Nanobody mutations against Acinetobacter transcription initiation factor IIB

The target is transcription initiation factor IIB from Acinetobacter, possibly one domain of it: MSKKKDKYSNEEYTQVLKDCPECGSDYVHEDGNNEESAVTCGDCGFEVVTNNVAKSKNKWNKIERN

The starting binder is a nanobody, numbered sequentially along its chain: EVQLVESGGGLVQTGGSLRLSCTASGSLSSFKSLGWYRQVPGTQYELVAGIGAGSVTDYEDSVKGRFTISRDNAKNTLYLQMNSLKPEDTGMYYCAGREGAFGERSWGQGTQVTVSS

A model of the two together, with the target as the first chain:
């Protein structure tokens, strides 16, 4: 908070979202802001919800697929 | 219309456990995503744990390893097992879900969890 930037890098804010871990769809998007952010699969509806855009993308991309 | 009703909240000591239940009046299997959210008054809701229609789960970092989300479609019930409870877990806990990818979430009324030191 005291420093200008949060703990997330620009690369984390702009990272490419992997396919949905539930259904494999590439119809995936992030919506929201650093108060409420969600990454959602447009086909099956699985989602990750957090209070930071980079955090949501990180959590989405960390879920193991297979 | 499918309704969600939470139960199982209460007052518990630090280190204790609670099991929250969320019962659907219709078919729980119609939800594409389900989750437990919590809120301390004056703050934003936060997702505590989520589960997809299959078995993929996601947990808020501070509860990982202590809380377990599960669903029993035959009983139309979503569960949250909460172990090793801490005072910071205190809040109103809500069950919520969507039947589609882009609709509004259906929310329950909430159940209070209070963890004393």

All structures and binding outcomes here are computed predictions, not laboratory measurements.

1. The first candidate combines p.Lys32Val in CDR1 with p.Ser55Ile in CDR2. Lys32 grazes target Cys44 and Gly45, and Ser55 grazes target Glu22. The pair is predicted to be neutral for binding, so the starting design remains the running best. Val32 rests against Gly45 and the Ile55 backbone hydrogen-bonds to Glu22, but these contacts seem to bring little net benefit.

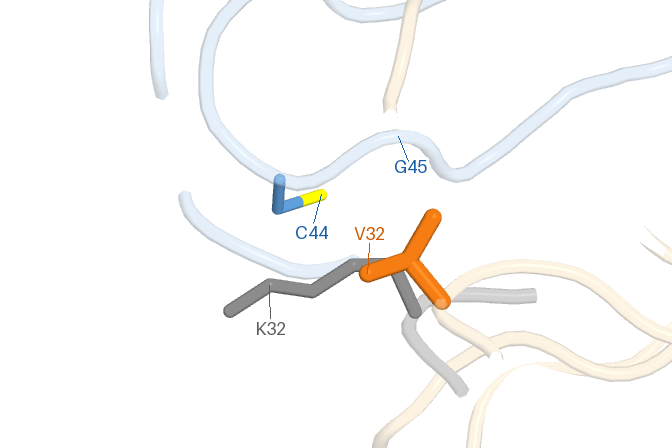
The p.Lys32Val site, with the old side chain gray, the new one orange, and target Cys44 and Gly45 blue. Here and below, any dashes link polar atoms that lie close in one sampled model; a bond that most other predictions lack is treated as absent in the text.

2. Mutation p.Gly54Ser alters a CDR2 residue whose backbone hydrogen-bonds to target Glu22, and p.Arg98Lys a CDR3 residue salt-bridged to target Glu47. In the model, the pair appears neutral, and it is not kept. Both interactions persist, with added packing, while binder Phe102 trades target His29 for Thr40. Lysine preserves the positive charge, which may explain why little changes.

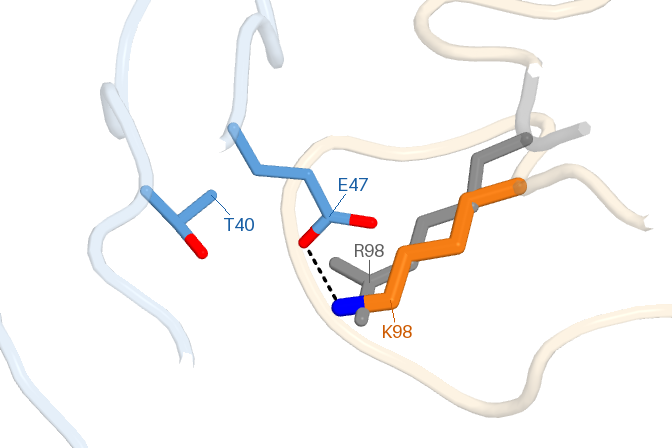
Mutation p.Arg98Lys with target Thr40 and Glu47.

3. Mutations p.Gly54Met and p.Arg98Ala replace the same partners of target Glu22 and Glu47. The target is expected to be bound better, and this candidate becomes the running best. Met54 keeps the backbone bond and lies against target Glu22 and Cys23, Ala98 loses the salt bridge, and binder Phe102 gains target Thr40. Methionine's packing may outweigh the lost charge pair, although the two mutations are not separated.

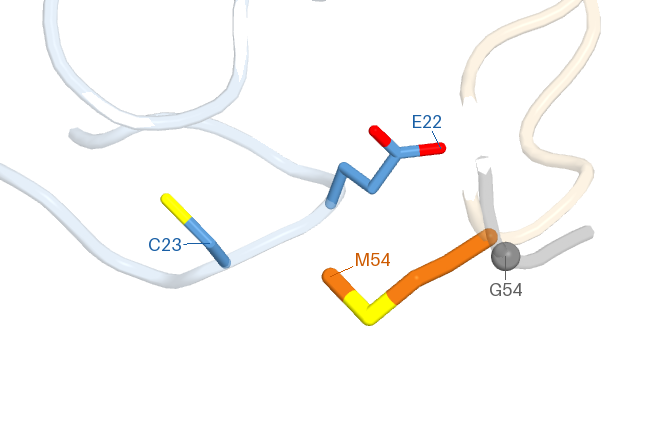
Mutation p.Gly54Met with target Glu22 and Cys23.

4. This candidate carries p.Met54Arg and p.Val56Thr in CDR2. Met54 contacts target Glu22 and Cys23, while Val56 sits against target Pro21, Glu22 and Phe46. Relative to the running best, the predicted effect is neutral, and neither is retained. Arg54 loses Cys23, and Thr56 loses Pro21 but adds a hydrogen bond to Glu22. The new polar contact may offset the reduced packing.

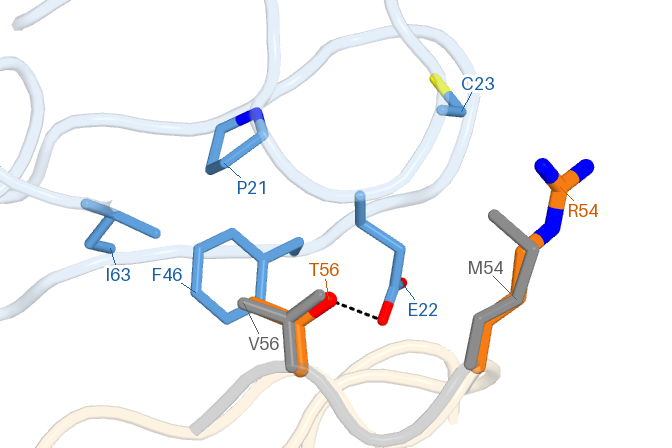
Mutations p.Val56Thr and p.Met54Arg with target Pro21, Glu22, Cys23 and Phe46.

5. Here p.Met54Arg, beside target Glu22 and Cys23, accompanies p.Glu99Arg, at a CDR3 position without a stable target contact. The pair appears to compromise predicted binding severely and is discarded. The complex cannot be modelled reliably, so contacts offer no explanation. Since Arg54 is tolerated alongside Thr56, suspicion falls on the charge reversal at position 99, though arginine at 54 may contribute.

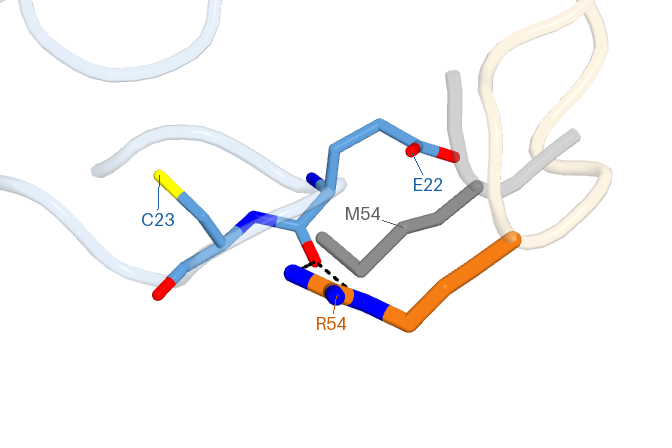
Mutation p.Met54Arg with target Glu22 and Cys23.

6. Mutation p.Gly52Leu adds a side chain to a CDR2 residue that lightly touches target Glu22 and Phe46. Following this change, the target is predicted to be bound far worse, and Gly52 stays. No dependable binding geometry emerges. Leucine probably lacks room here, or disturbs a loop shape that needs glycine's flexibility.

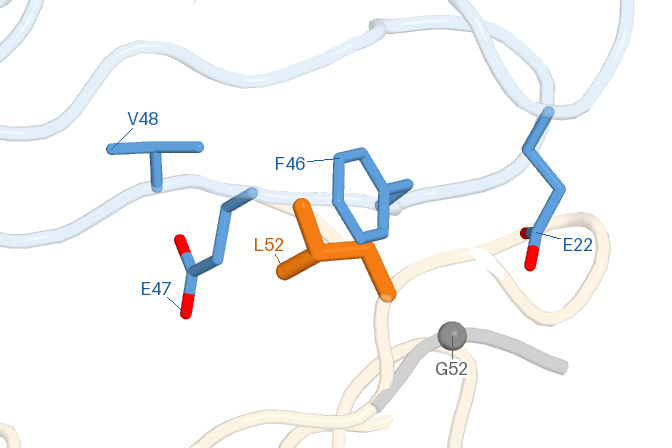
Mutation p.Gly52Leu overlaid on the earlier design's pose, with target Glu22, Phe46, Glu47 and Val48.

7. On its own, p.Met54Lys replaces the methionine lying against target Glu22 and Cys23. It is predicted to be detrimental to binding and is not kept. Lys54 holds the Glu22 contacts but loses Cys23, and it forms no salt bridge. An uncharged, hydrophobic chain seems to suit this spot better, despite the nearby acid.

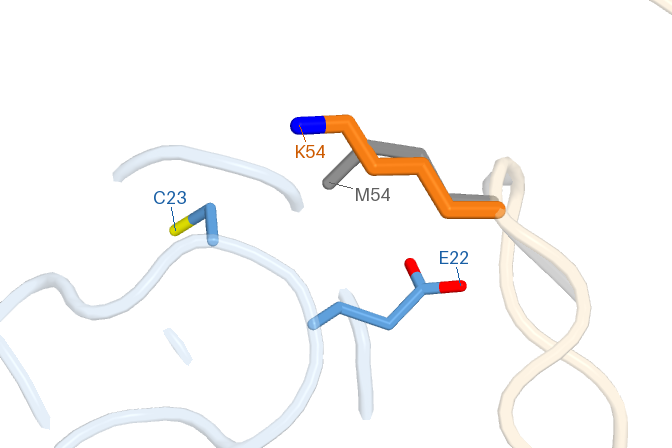
Mutation p.Met54Lys with target Glu22 and Cys23.

8. Mutations p.Asp58Ser and p.Tyr59Asn alter the end of CDR2. Binder Asp58 touches target Val48 and salt-bridges target Lys59, to which binder Tyr59 makes a backbone hydrogen bond. Modelled binding appears greatly weakened, and the running best stands. Asn59 keeps the backbone bond, but Ser58 loses the bridge and most contact with Val48. Binder Phe102 also loses target Tyr27, while binder Tyr37 gains target Val49. The missing charge pair is a plausible cause, though it is not isolated.

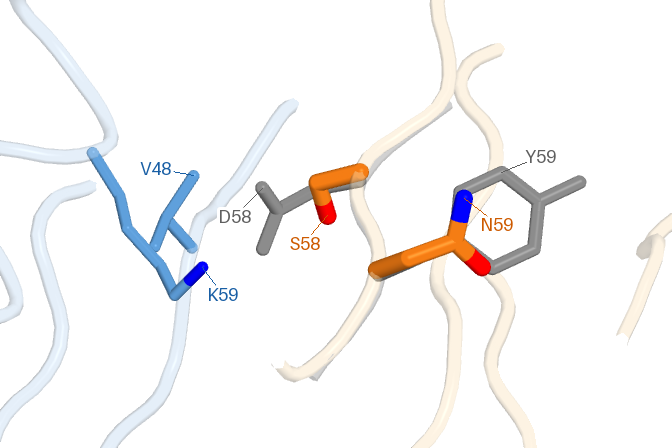
Mutations p.Asp58Ser and p.Tyr59Asn with target Val48 and Lys59.

9. This candidate pairs p.Ser55Ala with p.Thr57Val in CDR2. In the running best, the Ser55 backbone bonds to target Glu22, and Thr57 brushes target Phe46. The target is expected to be bound worse, so both are dropped. Ala55 retains the bond and Val57 makes no lasting contact. Binder Tyr45 gains a hydrogen bond to target Glu36, and binder Phe102 loses target Tyr27. The local contacts do not clearly explain the decline.

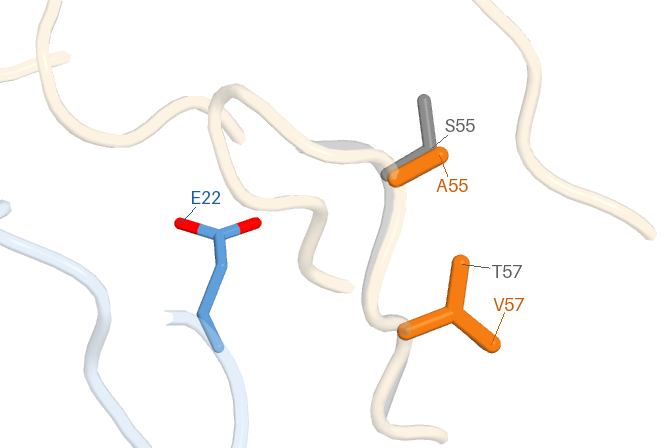
Mutations p.Ser55Ala and p.Thr57Val with target Glu22.

10. Mutation p.Asp58Asn neutralizes the partner of target Lys59, and p.Phe102Thr removes a CDR3 ring nestled among target Tyr27, His29, Thr40 and Gly42. Together they are predicted to be highly detrimental and are not retained. The binder's placement becomes uncertain. Losing either the salt bridge or the aromatic packing could be responsible.

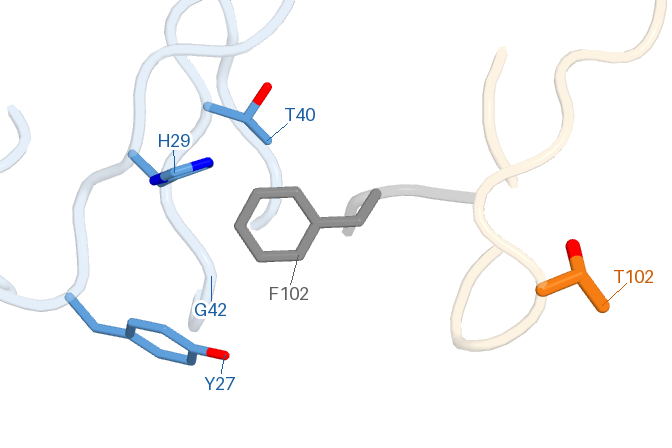
Mutation p.Phe102Thr overlaid on the earlier design's pose, with target Tyr27, His29, Thr40 and Gly42.

11. Mutation p.Ser33Lys replaces a CDR1 residue hydrogen-bonded to target Glu47, while p.Met54His changes the neighbour of target Glu22 and Cys23. Computed binding appears to fall sharply, and the pair is discarded. Lys33 salt-bridges Glu47 and touches target Gly45, while His54 loses Cys23. Crowding by lysine or poorer packing by histidine may outweigh the added charge pair.

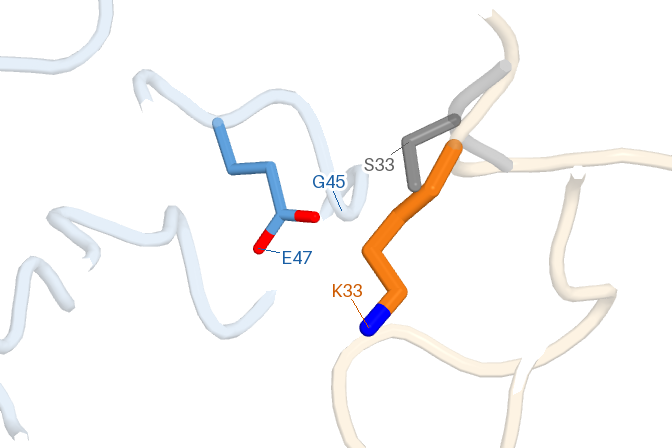
Mutation p.Ser33Lys with target Gly45 and Glu47.

12. Mutation p.Phe102Leu alone replaces the ring that contacts target Tyr27, His29, Thr40 and Gly42. The target is predicted to be bound far worse than by the running best, so Phe102 stays. Leu102 holds none of these contacts consistently. Hydrophobicity alone seems insufficient, and the patch probably needs the reach and flat face of a ring.

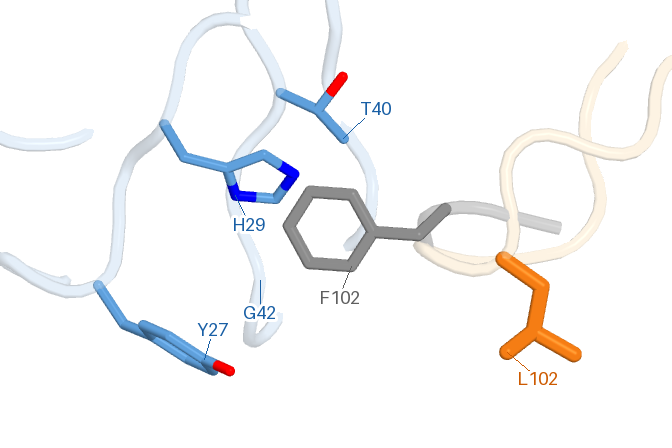
Mutation p.Phe102Leu with target Tyr27, His29, Thr40 and Gly42.

13. Mutations p.Met54Lys and p.Val56Thr change the two residues covering target Pro21, Glu22, Cys23 and Phe46. The combination is predicted to be neutral and is not carried forward. Lys54 again loses Cys23, while Thr56 keeps valine's contacts and adds a hydrogen bond to Glu22. Since p.Met54Lys alone is unfavorable, threonine appears to compensate, perhaps through its hydroxyl.

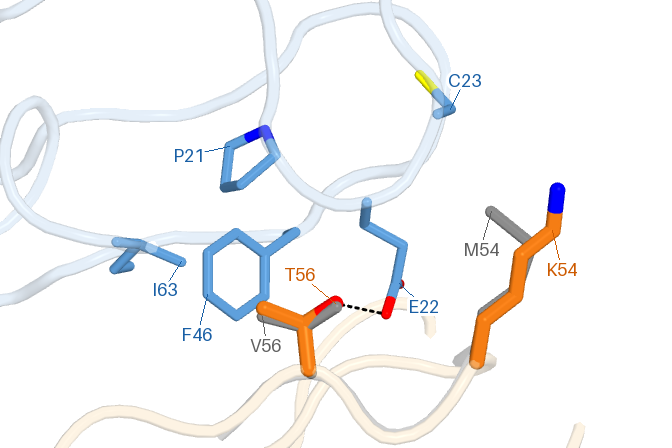
Mutations p.Val56Thr and p.Met54Lys with target Pro21, Glu22, Cys23 and Phe46.

14. This candidate carries p.Gly52Tyr and p.Tyr59Ser. Binder Gly52 skims target Glu22 and Phe46, and binder Tyr59 bonds through its backbone to target Lys59. The pair appears to damage predicted binding heavily and is dropped. No reliable complex is obtained. Bulk at position 52 is the likelier cause, given the result with leucine, but a contribution from Ser59 cannot be excluded.

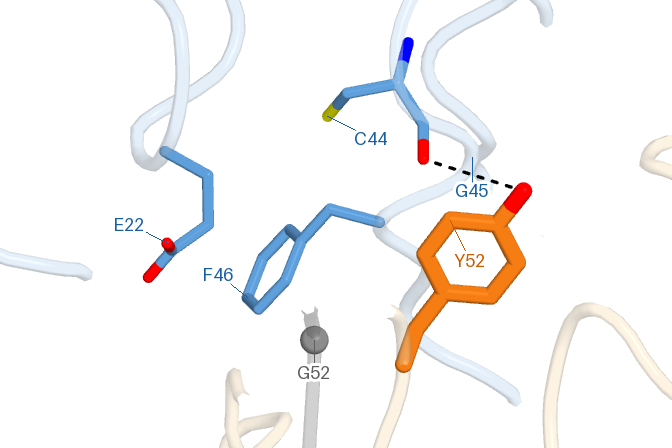
Mutation p.Gly52Tyr with target Glu22, Cys44, Gly45 and Phe46.

15. Mutation p.Arg105Pro replaces a CDR3 arginine salt-bridged to target Glu36 and Glu47. Afterward, the target is expected to be bound far worse, and Arg105 is retained. The model cannot place this candidate with confidence. Proline both removes the charge and constrains the backbone, and either effect could account for the loss.

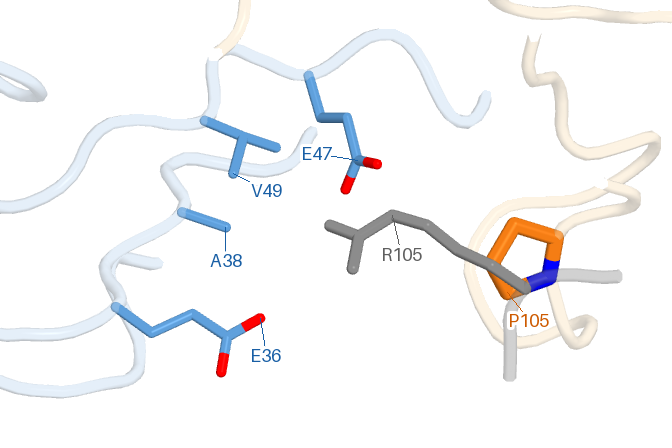
Mutation p.Arg105Pro with target Glu36, Ala38, Glu47 and Val49.

16. Mutations p.Ser33His and p.Gly52Leu enlarge the serine bonded to target Glu47 and the glycine close to target Glu22 and Phe46. They are predicted to be strongly detrimental, leaving the running best unchanged. The binding geometry is unresolved. Leu52 alone produces a similar outcome, so little can be inferred about His33.

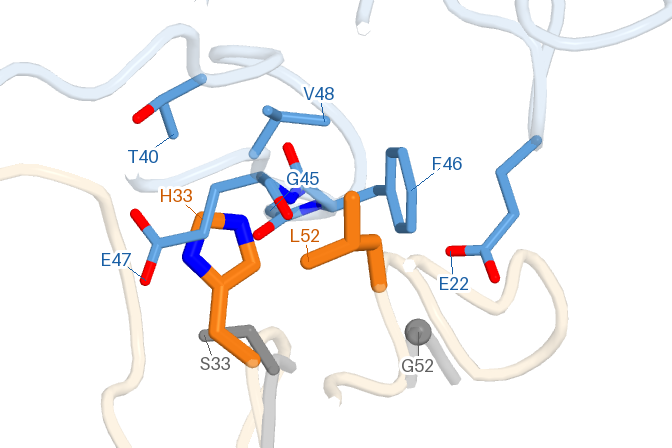
Mutations p.Ser33His and p.Gly52Leu overlaid on the earlier design's pose, with target Glu22, Gly45, Phe46 and Glu47.

17. Mutations p.Ala98Lys and p.Gly100Ser change two CDR3 residues that lack persistent target contacts. In the model, they appear to boost binding, and this candidate becomes the running best. Lys98 lies along target Glu47 and forms a salt bridge with it, while Ser100 makes no stable contact. The restored positive charge is the likely reason, although serine could also influence the loop's shape.

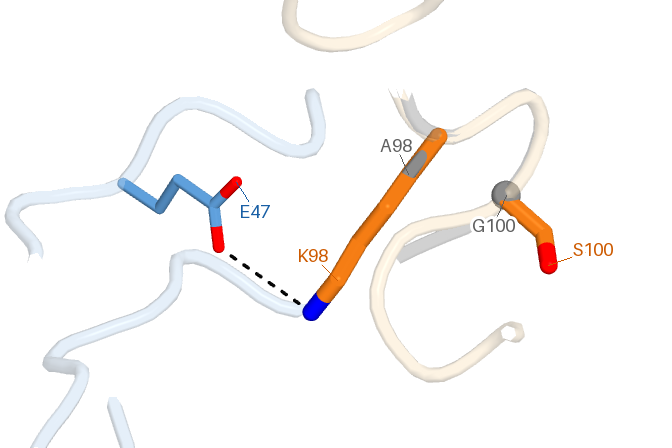
Mutations p.Ala98Lys and p.Gly100Ser with target Glu47.

18. Mutation p.Val56Leu lengthens a CDR2 side chain that now touches target Glu22 and Phe46. With this change, the target is predicted to be bound better, giving a new running best. Leu56 keeps those contacts and the backbone bond to Glu22, and also reaches target Pro21, while binder Asp58 loses target Val48. Leucine probably fills the space by the proline and phenylalanine more completely.

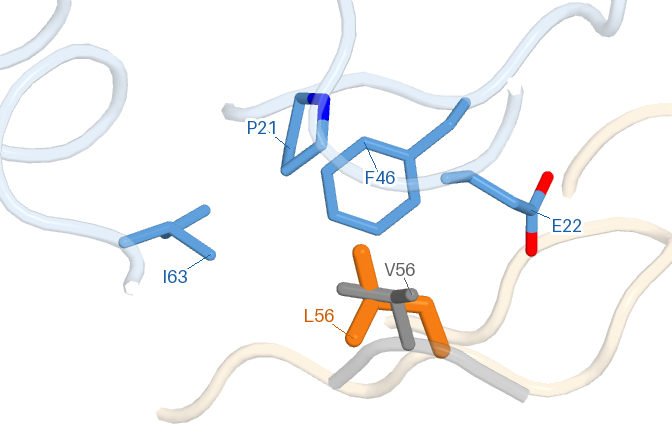
Mutation p.Val56Leu with target Pro21, Glu22, Phe46 and Ile63.

19. Mutations p.Met54Gly and p.Leu56Val restore two starting residues. Met54 currently rests on target Glu22, and Leu56 on target Pro21, Glu22 and Phe46. The pair is predicted to be detrimental and is not kept. Gly54 retains only its backbone bond, binder Ala53 loses its bond to Glu22, and binder Asp58 regains target Val48. Val56 touches the same residues as leucine, perhaps less snugly. Undoing Leu56 could itself explain the decline, so methionine's share remains uncertain.

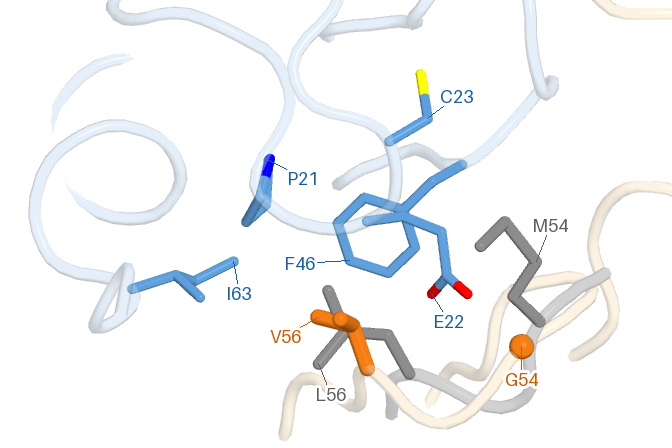
Mutations p.Leu56Val and p.Met54Gly with target Pro21, Glu22, Cys23 and Phe46.

Candidate 18 is the best overall, differing from the start by p.Gly54Met, p.Val56Leu, p.Arg98Lys and p.Gly100Ser. It is predicted to bind far better than the starting design, and its interface is modelled with confidence.

Its sequence is: EVQLVESGGGLVQTGGSLRLSCTASGSLSSFKSLGWYRQVPGTQYELVAGIGAMSLTDYEDSVKGRFTISRDNAKNTLYLQMNSLKPEDTGMYYCAGKESAFGERSWGQGTQVTVSS

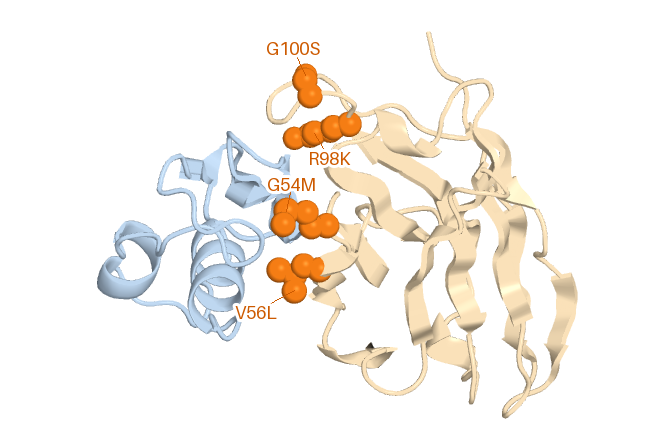
The whole final complex, with the target pale blue, the binder pale orange and side chains that differ from the start as orange spheres.

Against this target, the predictions favor a CDR2 whose backbone at positions 53 to 56 hydrogen-bonds to target Glu22, with hydrophobic side chains alongside. Binder Leu56, against target Pro21 and Phe46, is the only gain traced to a single mutation. At binder position 54, methionine is preferred to lysine, although basic residues are tolerated alongside Thr56. In CDR3, the predictions favor aromatic Phe102 against target Tyr27, His29, Thr40 and Gly42.

They also favor matched charges. Binder Lys98 and Arg105 pair with target Glu47, which also hydrogen-bonds to the binder's small Ser33, and binder Asp58 and Asp61 pair with target Lys59.

The clearest changes to avoid in the binder are bulk at Gly52, loss of the Phe102 ring and proline in place of Arg105. Enlarging Ser33, neutralizing Asp58, reversing the charge of Glu99 and removing the hydroxyls of Ser55 and Thr57 also accompany weaker predicted binding, but each is seen only in a pair of mutations.